The target was the cysteine rich repeat domain protein from Leptospira.

Target sequence: MKSFYFFTLIIPIYFAIDAAPKKEPPLGLCQKEIGTFCQDRNILNQLMECLKKDESRLSSSCKHQLGSLIEEFKTKMESCKDDRAKFCRWVVPGGGRIIKCLKDRETEISTFCKETLKELYKPLN

Starting nanobody, numbered sequentially along its chain: QVQLQESGGGLVQAGGSLRLSCAASGSTGTFPSMGWYRQAPGKQREFVAISYIVGTSYAGSVKGRFTISRDNAKNTVYLQMNSLEPEDTAVYYCNVARNFRSYWGQGTQVTVSA

Computed backbone of the complex, before any changes:
Amino acid sequence: MKSFYFFTLIIPIYFAIDAAPKKEPPLGLCQKEIGTFCQDRNILNQLMECLKKDESRLSSSCKHQLGSLIEEFKTKMESCKDDRAKFCRWVVPGGGRIIKCLKDRETEISTFCKETLKELYKPLN
Amino acid sequence: QVQLQESGGGLVQAGGSLRLSCAASGSTGTFPSMGWYRQAPGKQREFVAISYIVGTSYAGSVKGRFTISRDNAKNTVYLQMNSLEPEDTAVYYCNVARNFRSYWGQGTQVTVSA
């Protein structure tokens, strides 16, 4: 990964943009918290659940970055609304239980719901 | 691939105003969140403001002075900054969420002189 130069340089703008693609870990503003009490999590869903458990211990920046991903989760889970009603009706919300139920039924749920679950279970690099 | 372009930064005297813009490209549909963070030299990047699909949130230090808004048709988020103070001097970064990923702009400098 290329180093950023902009702290010491304003000049590169008129030659070429010197900014490299940023390699940012998911929840990059939560790295202290992840290292302190969520260090063995390597899947986005696991990290979100772990950090949410200890929300009072999060910095303001981490809390709002986590909040951003939680809002996306809520929105995208609407694509699973019918699948949830059909296959996971009896599952009590919370603790990732509904997500696990839907994942266990991956071959039976809608394409839109499968794509949402796929994003939640991507390994972090 | 999502790409972000910030604009609207600059030099302003204390008490002045600036309006930042961040246009997102390379994506369709509404972003679940769009927001602003800032980083002063030698400090950690800190939260400023965020716009969800419904609702907004602000850091305490900017509440009442800054207003975030968005235009979903243009995939653009704005930060109106009023009553600027020297302590608001920083590089301001646009951040958007999409597909459970976080994307950052390159930053725009805001400098508030006494």

Every binding outcome here rests on a computed assessment of predicted structures, and neither structures nor outcomes were measured.

## Design 1: Y52F/S57G

It seemed that Y52F/S57G, placed in the starting nanobody, was very unfavorable to predicted binding. In CDR2, Tyr52 had rested against target Glu71, and Ser57 had hydrogen bonded to target His64. Each mutation removed a hydroxyl, and the variant could not be placed reliably on the target. Lost polar contact may have contributed, but neither mutation was isolated. The start remained the running best.

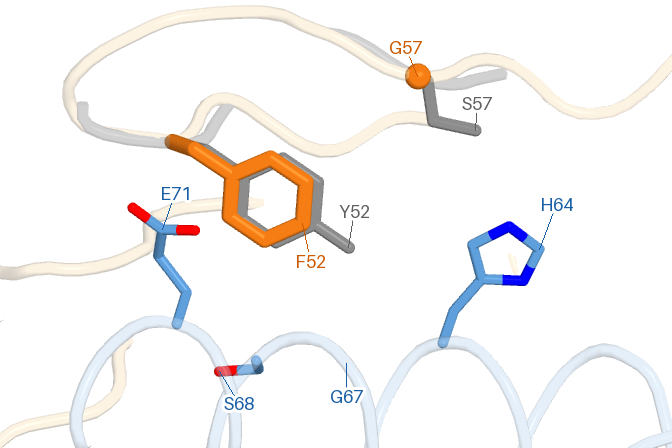
Y52F/S57G near target His64, Gly67, Ser68 and Glu71, with old side chains gray, new ones orange and target residues blue. Only one of the repeated predictions is pictured each time, with dashes for its possible hydrogen bonds; only those that persist from model to model count as bonds in the text.

## Design 2: F100Q

F100Q was worth a look, because it greatly impaired predicted binding. Phe100 in CDR3 had nestled among target residues including Leu44, Phe73 and Leu120, with its backbone hydrogen bonded to Glu72. Glutamine gave no dependable complex, suggesting that this binder relied on the ring to cover that nonpolar patch. The mutation was dropped.

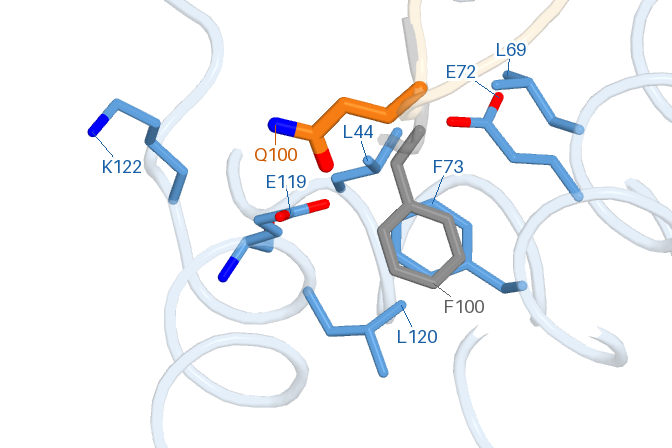
F100Q near target Leu44, Glu72, Phe73 and Leu120.

## Design 3: S33Q/Y52T/R98Y

For predicted binding, S33Q/Y52T/R98Y was about neutral. Gln33 in CDR1 kept serine's hydrogen bond to target Ser68 and also reached that residue's backbone. Thr52 replaced packing against target Glu71 with a hydrogen bond, while CDR3 position 98 still only grazed target Glu72. Binder Pro32 lost its contact with that glutamate, perhaps offsetting the gains. None of the mutations was kept.

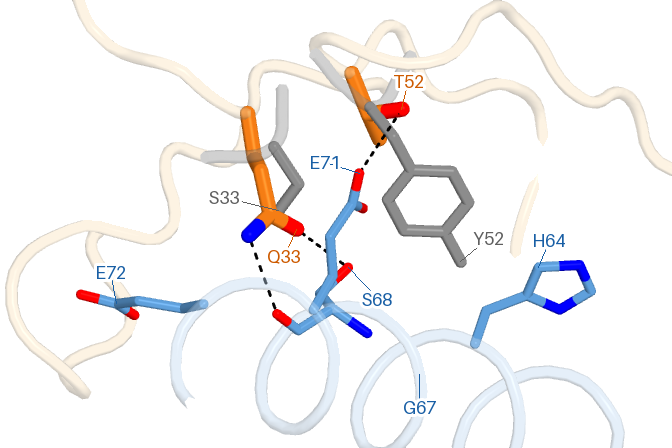
S33Q/Y52T near target Ser68, Glu71 and Glu72.

## Design 4: S33D/Y52W

The S33D/Y52W variant looked like a far worse binder than the running best in the prediction. Ser33 had bonded to target Ser68 and Tyr52 had touched target Glu71, but no trustworthy pose remained. Aspartate may have been repelled by the target's Glu71 and Glu72, or tryptophan may have been too bulky. Both were discarded.

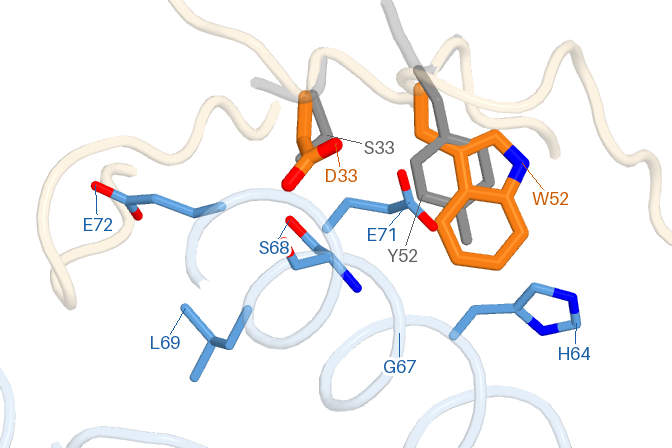
S33D/Y52W laid onto the earlier design's pose, near target Ser68, Glu71 and Glu72.

## Design 5: T30I

With T30I, predicted affinity stayed about where it was. Neither threonine nor isoleucine at this CDR1 position made lasting contact with the target, so the added nonpolar surface probably had nothing to cover. Thr30 was retained.

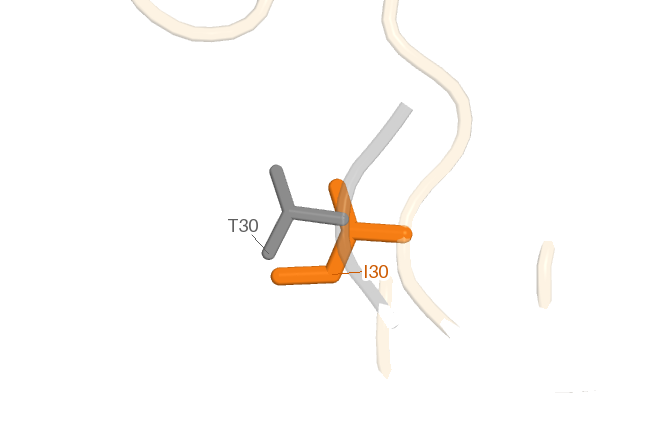
T30I, with no target residue close enough to be drawn.

## Design 6: V54S/A97N

It seemed that V54S/A97N, placed in the running best, was favorable to modelled binding. Val54 in CDR2 had lacked a steady partner, whereas serine hydrogen bonded to target Glu71. In CDR3, Asn97 packed against target Ser68, which alanine had only brushed. Binder Tyr52 and Trp104 also gained hydrogen bonds to the target backbone, at His64 and Lys22 respectively. Small polar groups plausibly suited this polar helix face, though the credit could not be divided. This became the running best.

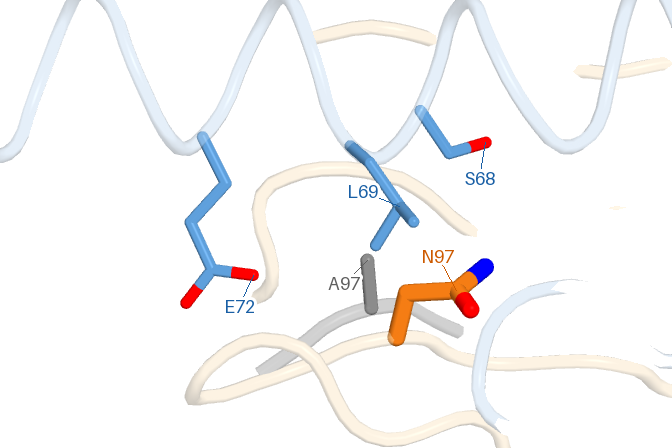
A97N near target Ser68, Leu69 and Glu72.

## Design 7: Y52H

Y52H deserved a look, because it improved predicted binding. Histidine kept contact with target Glu71 but gave up tyrosine's contacts with His64, Gly67 and Ser68. Binder Pro32 now met target Glu71 and Thr75, and framework Tyr37 bonded to the backbone of target Gln65, while binder Ser33 and Ser57 lost hydrogen bonds. This mixed exchange did not clearly explain the gain. His52 was carried forward.

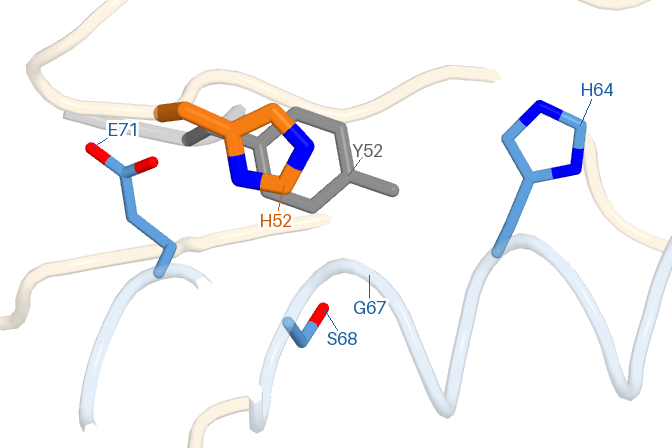
Y52H near target His64, Gly67, Ser68 and Glu71.

## Design 8: F100Q

For computed binding, F100Q in this background was strongly detrimental. Glutamine still touched target Leu44, Leu69 and Phe73 and added hydrogen bonds to Glu72 and Glu119, but lost the ring's contacts with target Lys76 and Leu120. The recent gains at binder Pro32 and Tyr37 also vanished. In this setting, the new bonds apparently did not repay the lost packing, and Phe100 stayed.

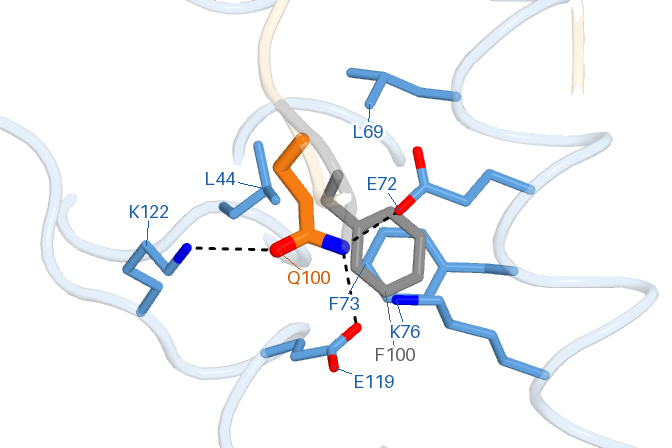
F100Q near target Leu69, Glu72, Phe73, Lys76 and Glu119.

## Design 9: R98Y/R101D

The R98Y/R101D variant was predicted to be a better binder than the running best. Arg101 in CDR3 had no stable contact, whereas aspartate formed salt bridges with target Lys23 and Lys122. Binder Ser102 and Trp104 gained backbone pairing with target Glu24 and Lys22. Tyr98, like arginine, hardly reached target Glu72. Reversing the charge beside the lysines was the likelier explanation, although it was not tested alone. Both mutations were kept.

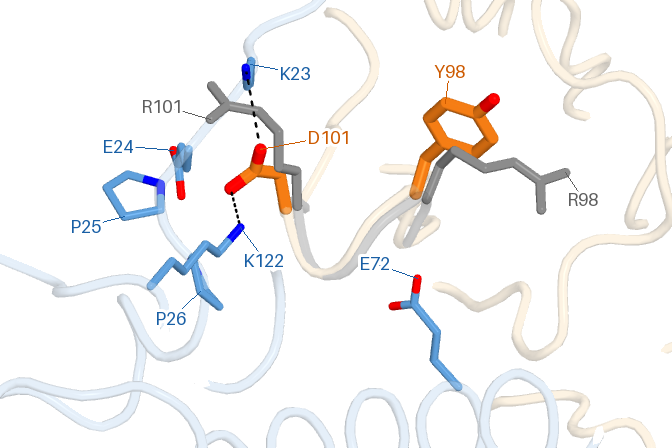
R98Y/R101D near target Lys23, Glu24, Glu72 and Lys122.

## Design 10: H52Y/F100Q/S102F

With H52Y/F100Q/S102F, predicted affinity rose. Tyr52 regained its packing against target Gly67 and Ser68. Gln100 touched target Leu44, Leu69 and Phe73 while hydrogen bonding to Glu72, Glu119 and Lys122. Phe102 preserved serine's backbone bond to target Glu24 and laid its ring against Pro26, Gln65, Ser68 and Leu69.

F100Q alone had been costly beside either Tyr52 or His52, so the new ring may have supplied the nonpolar packing that made a polar residue at 100 useful. That remained an inference, and all three mutations entered the running best together.

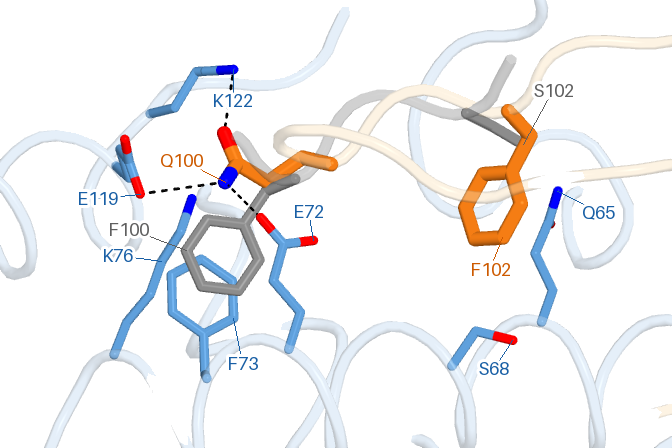
F100Q/S102F near target Gln65, Ser68, Glu72, Glu119 and Lys122.

## Design 11: Y52H/Q100N

It seemed that Y52H/Q100N was unfavorable to predicted binding. His52 touched the same target residues as tyrosine. Asn100 kept hydrogen bonds to target Glu72 and Glu119 but no longer reached Pro26, Leu44, Leu69 or Lys122. Being a methylene shorter than glutamine probably mattered, though the pair was not separated. Neither mutation was adopted.

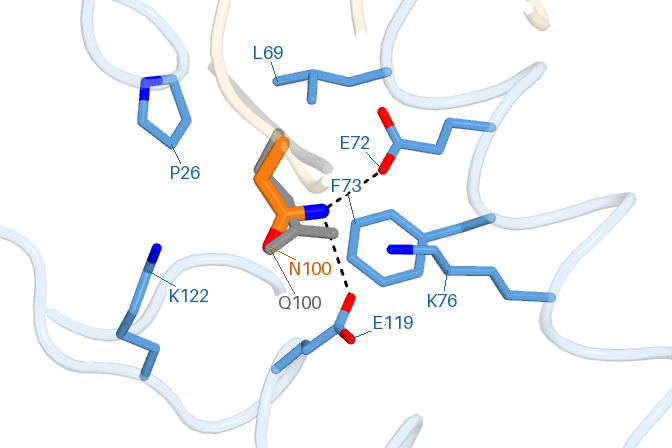
Q100N near target Pro26, Leu69, Glu72, Glu119 and Lys122.

## Design 12: N99S/F102Y/Y103S

N99S/F102Y/Y103S was worth a look, because it sharply impaired modelled binding. Within CDR3, Ser99 lost asparagine's hydrogen bond to target Lys76, and Ser103 gave up tyrosine's packing against target Lys23. Tyr102 met target Glu24 and Leu29 in place of Pro26, Ser68 and Leu69, perhaps because its hydroxyl fitted the old site poorly. Any of these could have contributed, and all were dropped.

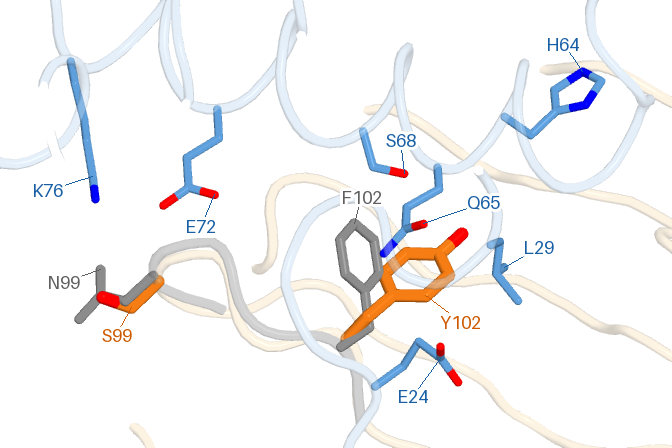
N99S/F102Y near target Glu24, Leu29, Gln65, Glu72 and Lys76.

## Design 13: I53T/N97D/Y103A

For predicted binding, I53T/N97D/Y103A was severely detrimental. Binder Ile53 and Tyr103 had leaned on target Glu71 and Lys23, and binder Asn97 had hydrogen bonded to target Glu72. No reliable complex emerged. Aspartate would put a like charge beside that glutamate, while the smaller side chains would offer less packing. The running best was unchanged.

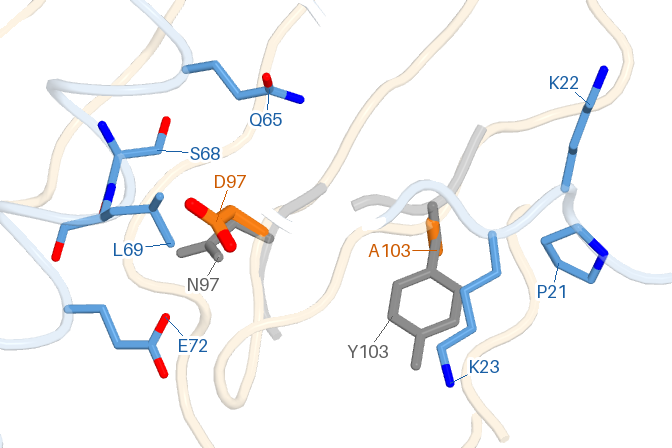
N97D/Y103A laid onto the earlier design's pose, near target Lys23, Ser68 and Glu72.

## Design 14: S33D/F102I

The S33D/F102I variant looked like a much worse binder in the prediction. Ser33 had bonded to target Ser68, and Phe102 had spanned target Pro26 and Leu69. The new pose was too uncertain to read. Both designs containing Asp33 fared badly, consistent with repulsion from the target's glutamates, but exchanging a flat ring for branched isoleucine could also have hurt. The pair was set aside.

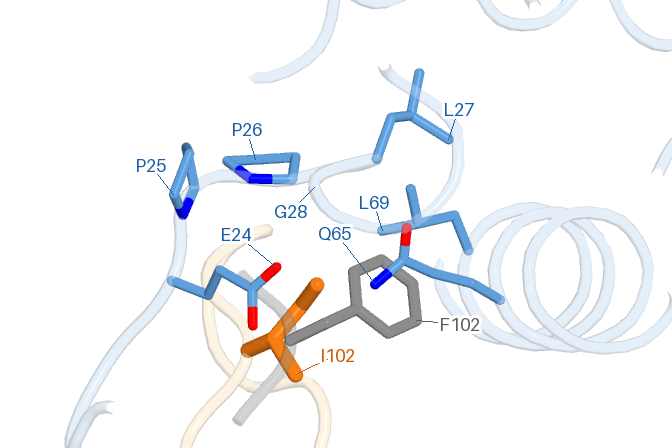
F102I near target Glu24, Pro26, Gln65 and Leu69.

## Design 15: S54V/S57E/Q100F

With S54V/S57E/Q100F, computed affinity fell steeply. Val54 lost serine's hydrogen bonding to target Glu71, while Glu57 still bonded to target His64. Phe100 recovered target Lys76 and Leu120 but surrendered the side-chain bonds to Glu72, Glu119 and Lys122. The polar losses at 54 and 100 were both plausible causes. Nothing was carried forward.

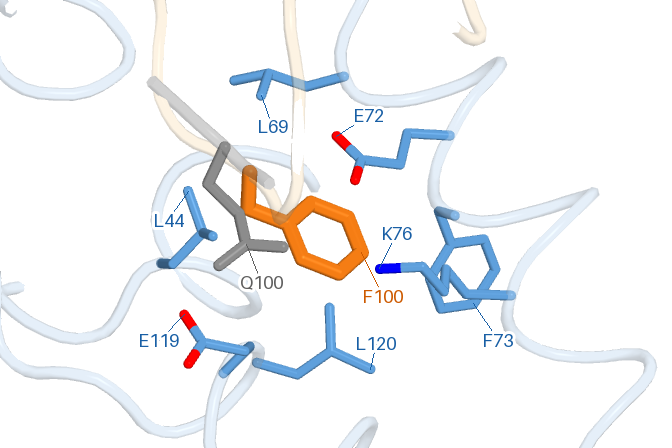
Q100F near target Glu72, Phe73, Lys76, Glu119 and Leu120.

## Design 16: P32G/D101E

It seemed that P32G/D101E was largely inconsequential for predicted binding. Gly32 in CDR1 lost proline's contacts with target Glu71 and Glu72. Glu101 still lay against target Lys23 but without the salt bridge, suggesting that compatible charge mattered more than an exact pairing. Pro32 and Asp101 stayed.

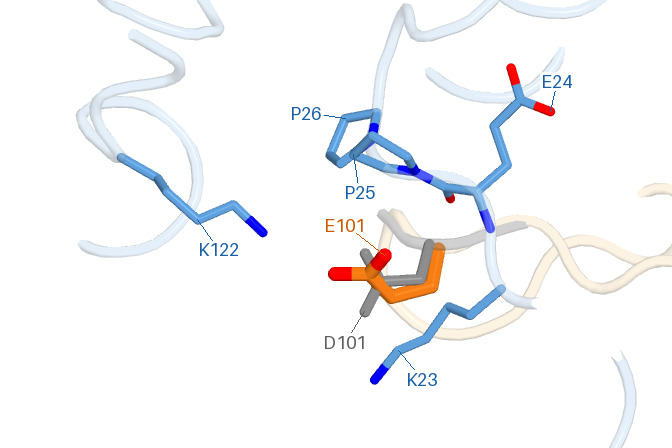
D101E near target Lys23, Glu24 and Lys122.

## Design 17: S57Y/Q100F

S57Y/Q100F merited a look, because it greatly weakened predicted binding. Tyr57 packed against target His64 instead of hydrogen bonding to it, and Phe100 again lacked glutamine's side-chain bonds to target Glu72, Glu119 and Lys122. Both mutations traded polar bonds for aromatic packing, so either could have been responsible. Neither was kept.

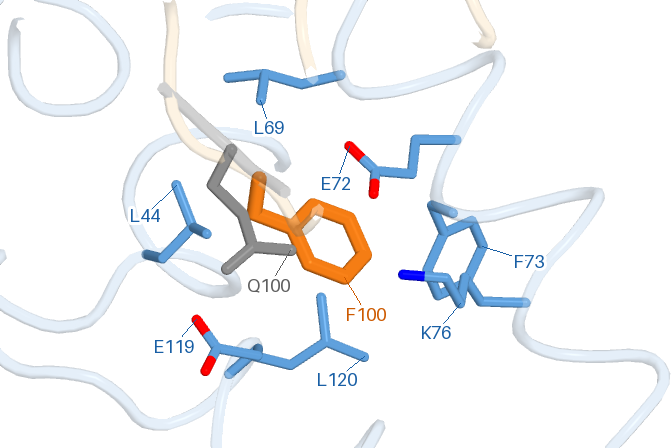
Q100F near target Leu44, Leu69, Glu72, Phe73 and Glu119.

## Design 18: Y52R/S54T/Q100F

For modelled binding, Y52R/S54T/Q100F was strongly detrimental. Arg52 hydrogen bonded to target Ser68 and the His64 backbone, and Thr54 preserved serine's bonds to target Glu71. However, binder Ile50 and Ile53 lost their packing, and Phe100 again removed glutamine's polar network. Q100F was common to three large setbacks, which implicated it without isolating it. The running best stood.

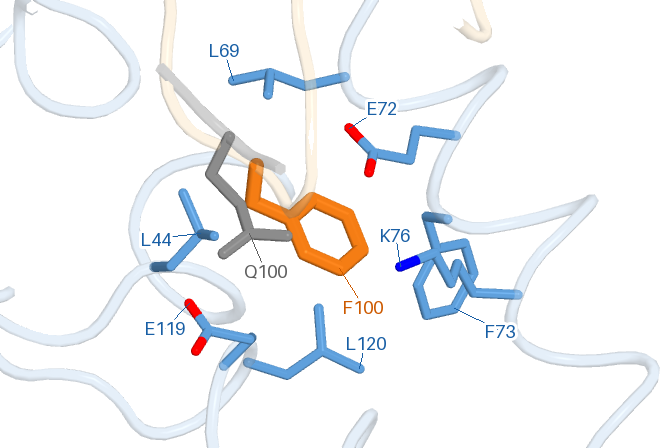
Q100F near target Leu44, Glu72, Phe73, Glu119 and Leu120.

## The overall best and what the predictions favored

Design 10 was the overall best and was predicted to bind far better than the start, with a confidently modelled interface. It carried V54S/A97N/R98Y/F100Q/R101D/S102F.

Final sequence: QVQLQESGGGLVQAGGSLRLSCAASGSTGTFPSMGWYRQAPGKQREFVAISYISGTSYAGSVKGRFTISRDNAKNTVYLQMNSLEPEDTAVYYCNVNYNQDFYWGQGTQVTVSA

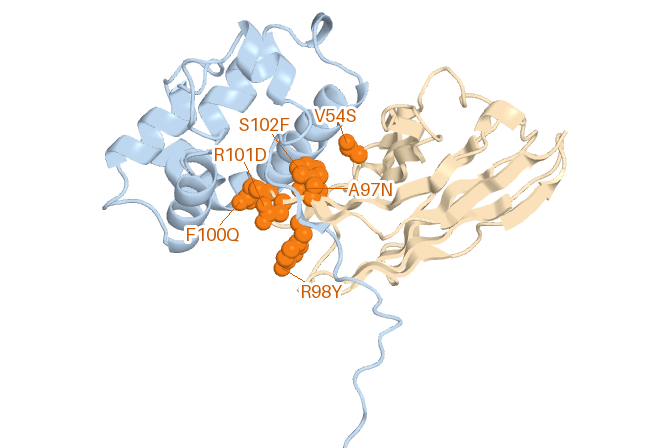
The whole final complex, with the target pale blue, the binder pale orange and side chains that differ from the start as orange spheres.

The predictions favored an interface led by CDR3. Binder Phe102 covered target Pro26 and Leu69, while binder Gln100 was long enough both to pack against the nonpolar patch and to bond with target Glu72, Glu119 and Lys122. These choices appeared linked, since phenylalanine was preferred at 100 while 102 was serine. An acidic residue suited binder position 101 beside target Lys23, supported by binder Tyr103 and by backbone pairing from positions 102 and 104.

Along the target helix, the favored designs offered neutral hydrogen bond donors: binder Ser57 to target His64, Ser33 to Ser68, Ser54 to Glu71, Asn97 to Glu72 and Asn99 to Lys76. Binder position 52 accepted tyrosine or histidine depending on its background, and positions 30 and 98 made little contact.

The changes to avoid in the binder, judged mostly from combined mutations, were aspartate at 33 or 97 near the target's glutamates, positive charge at 101, a shortened side chain at 100 or 103, loss of the hydrogen bond donor at 54 or 57, and tyrosine or isoleucine in place of Phe102.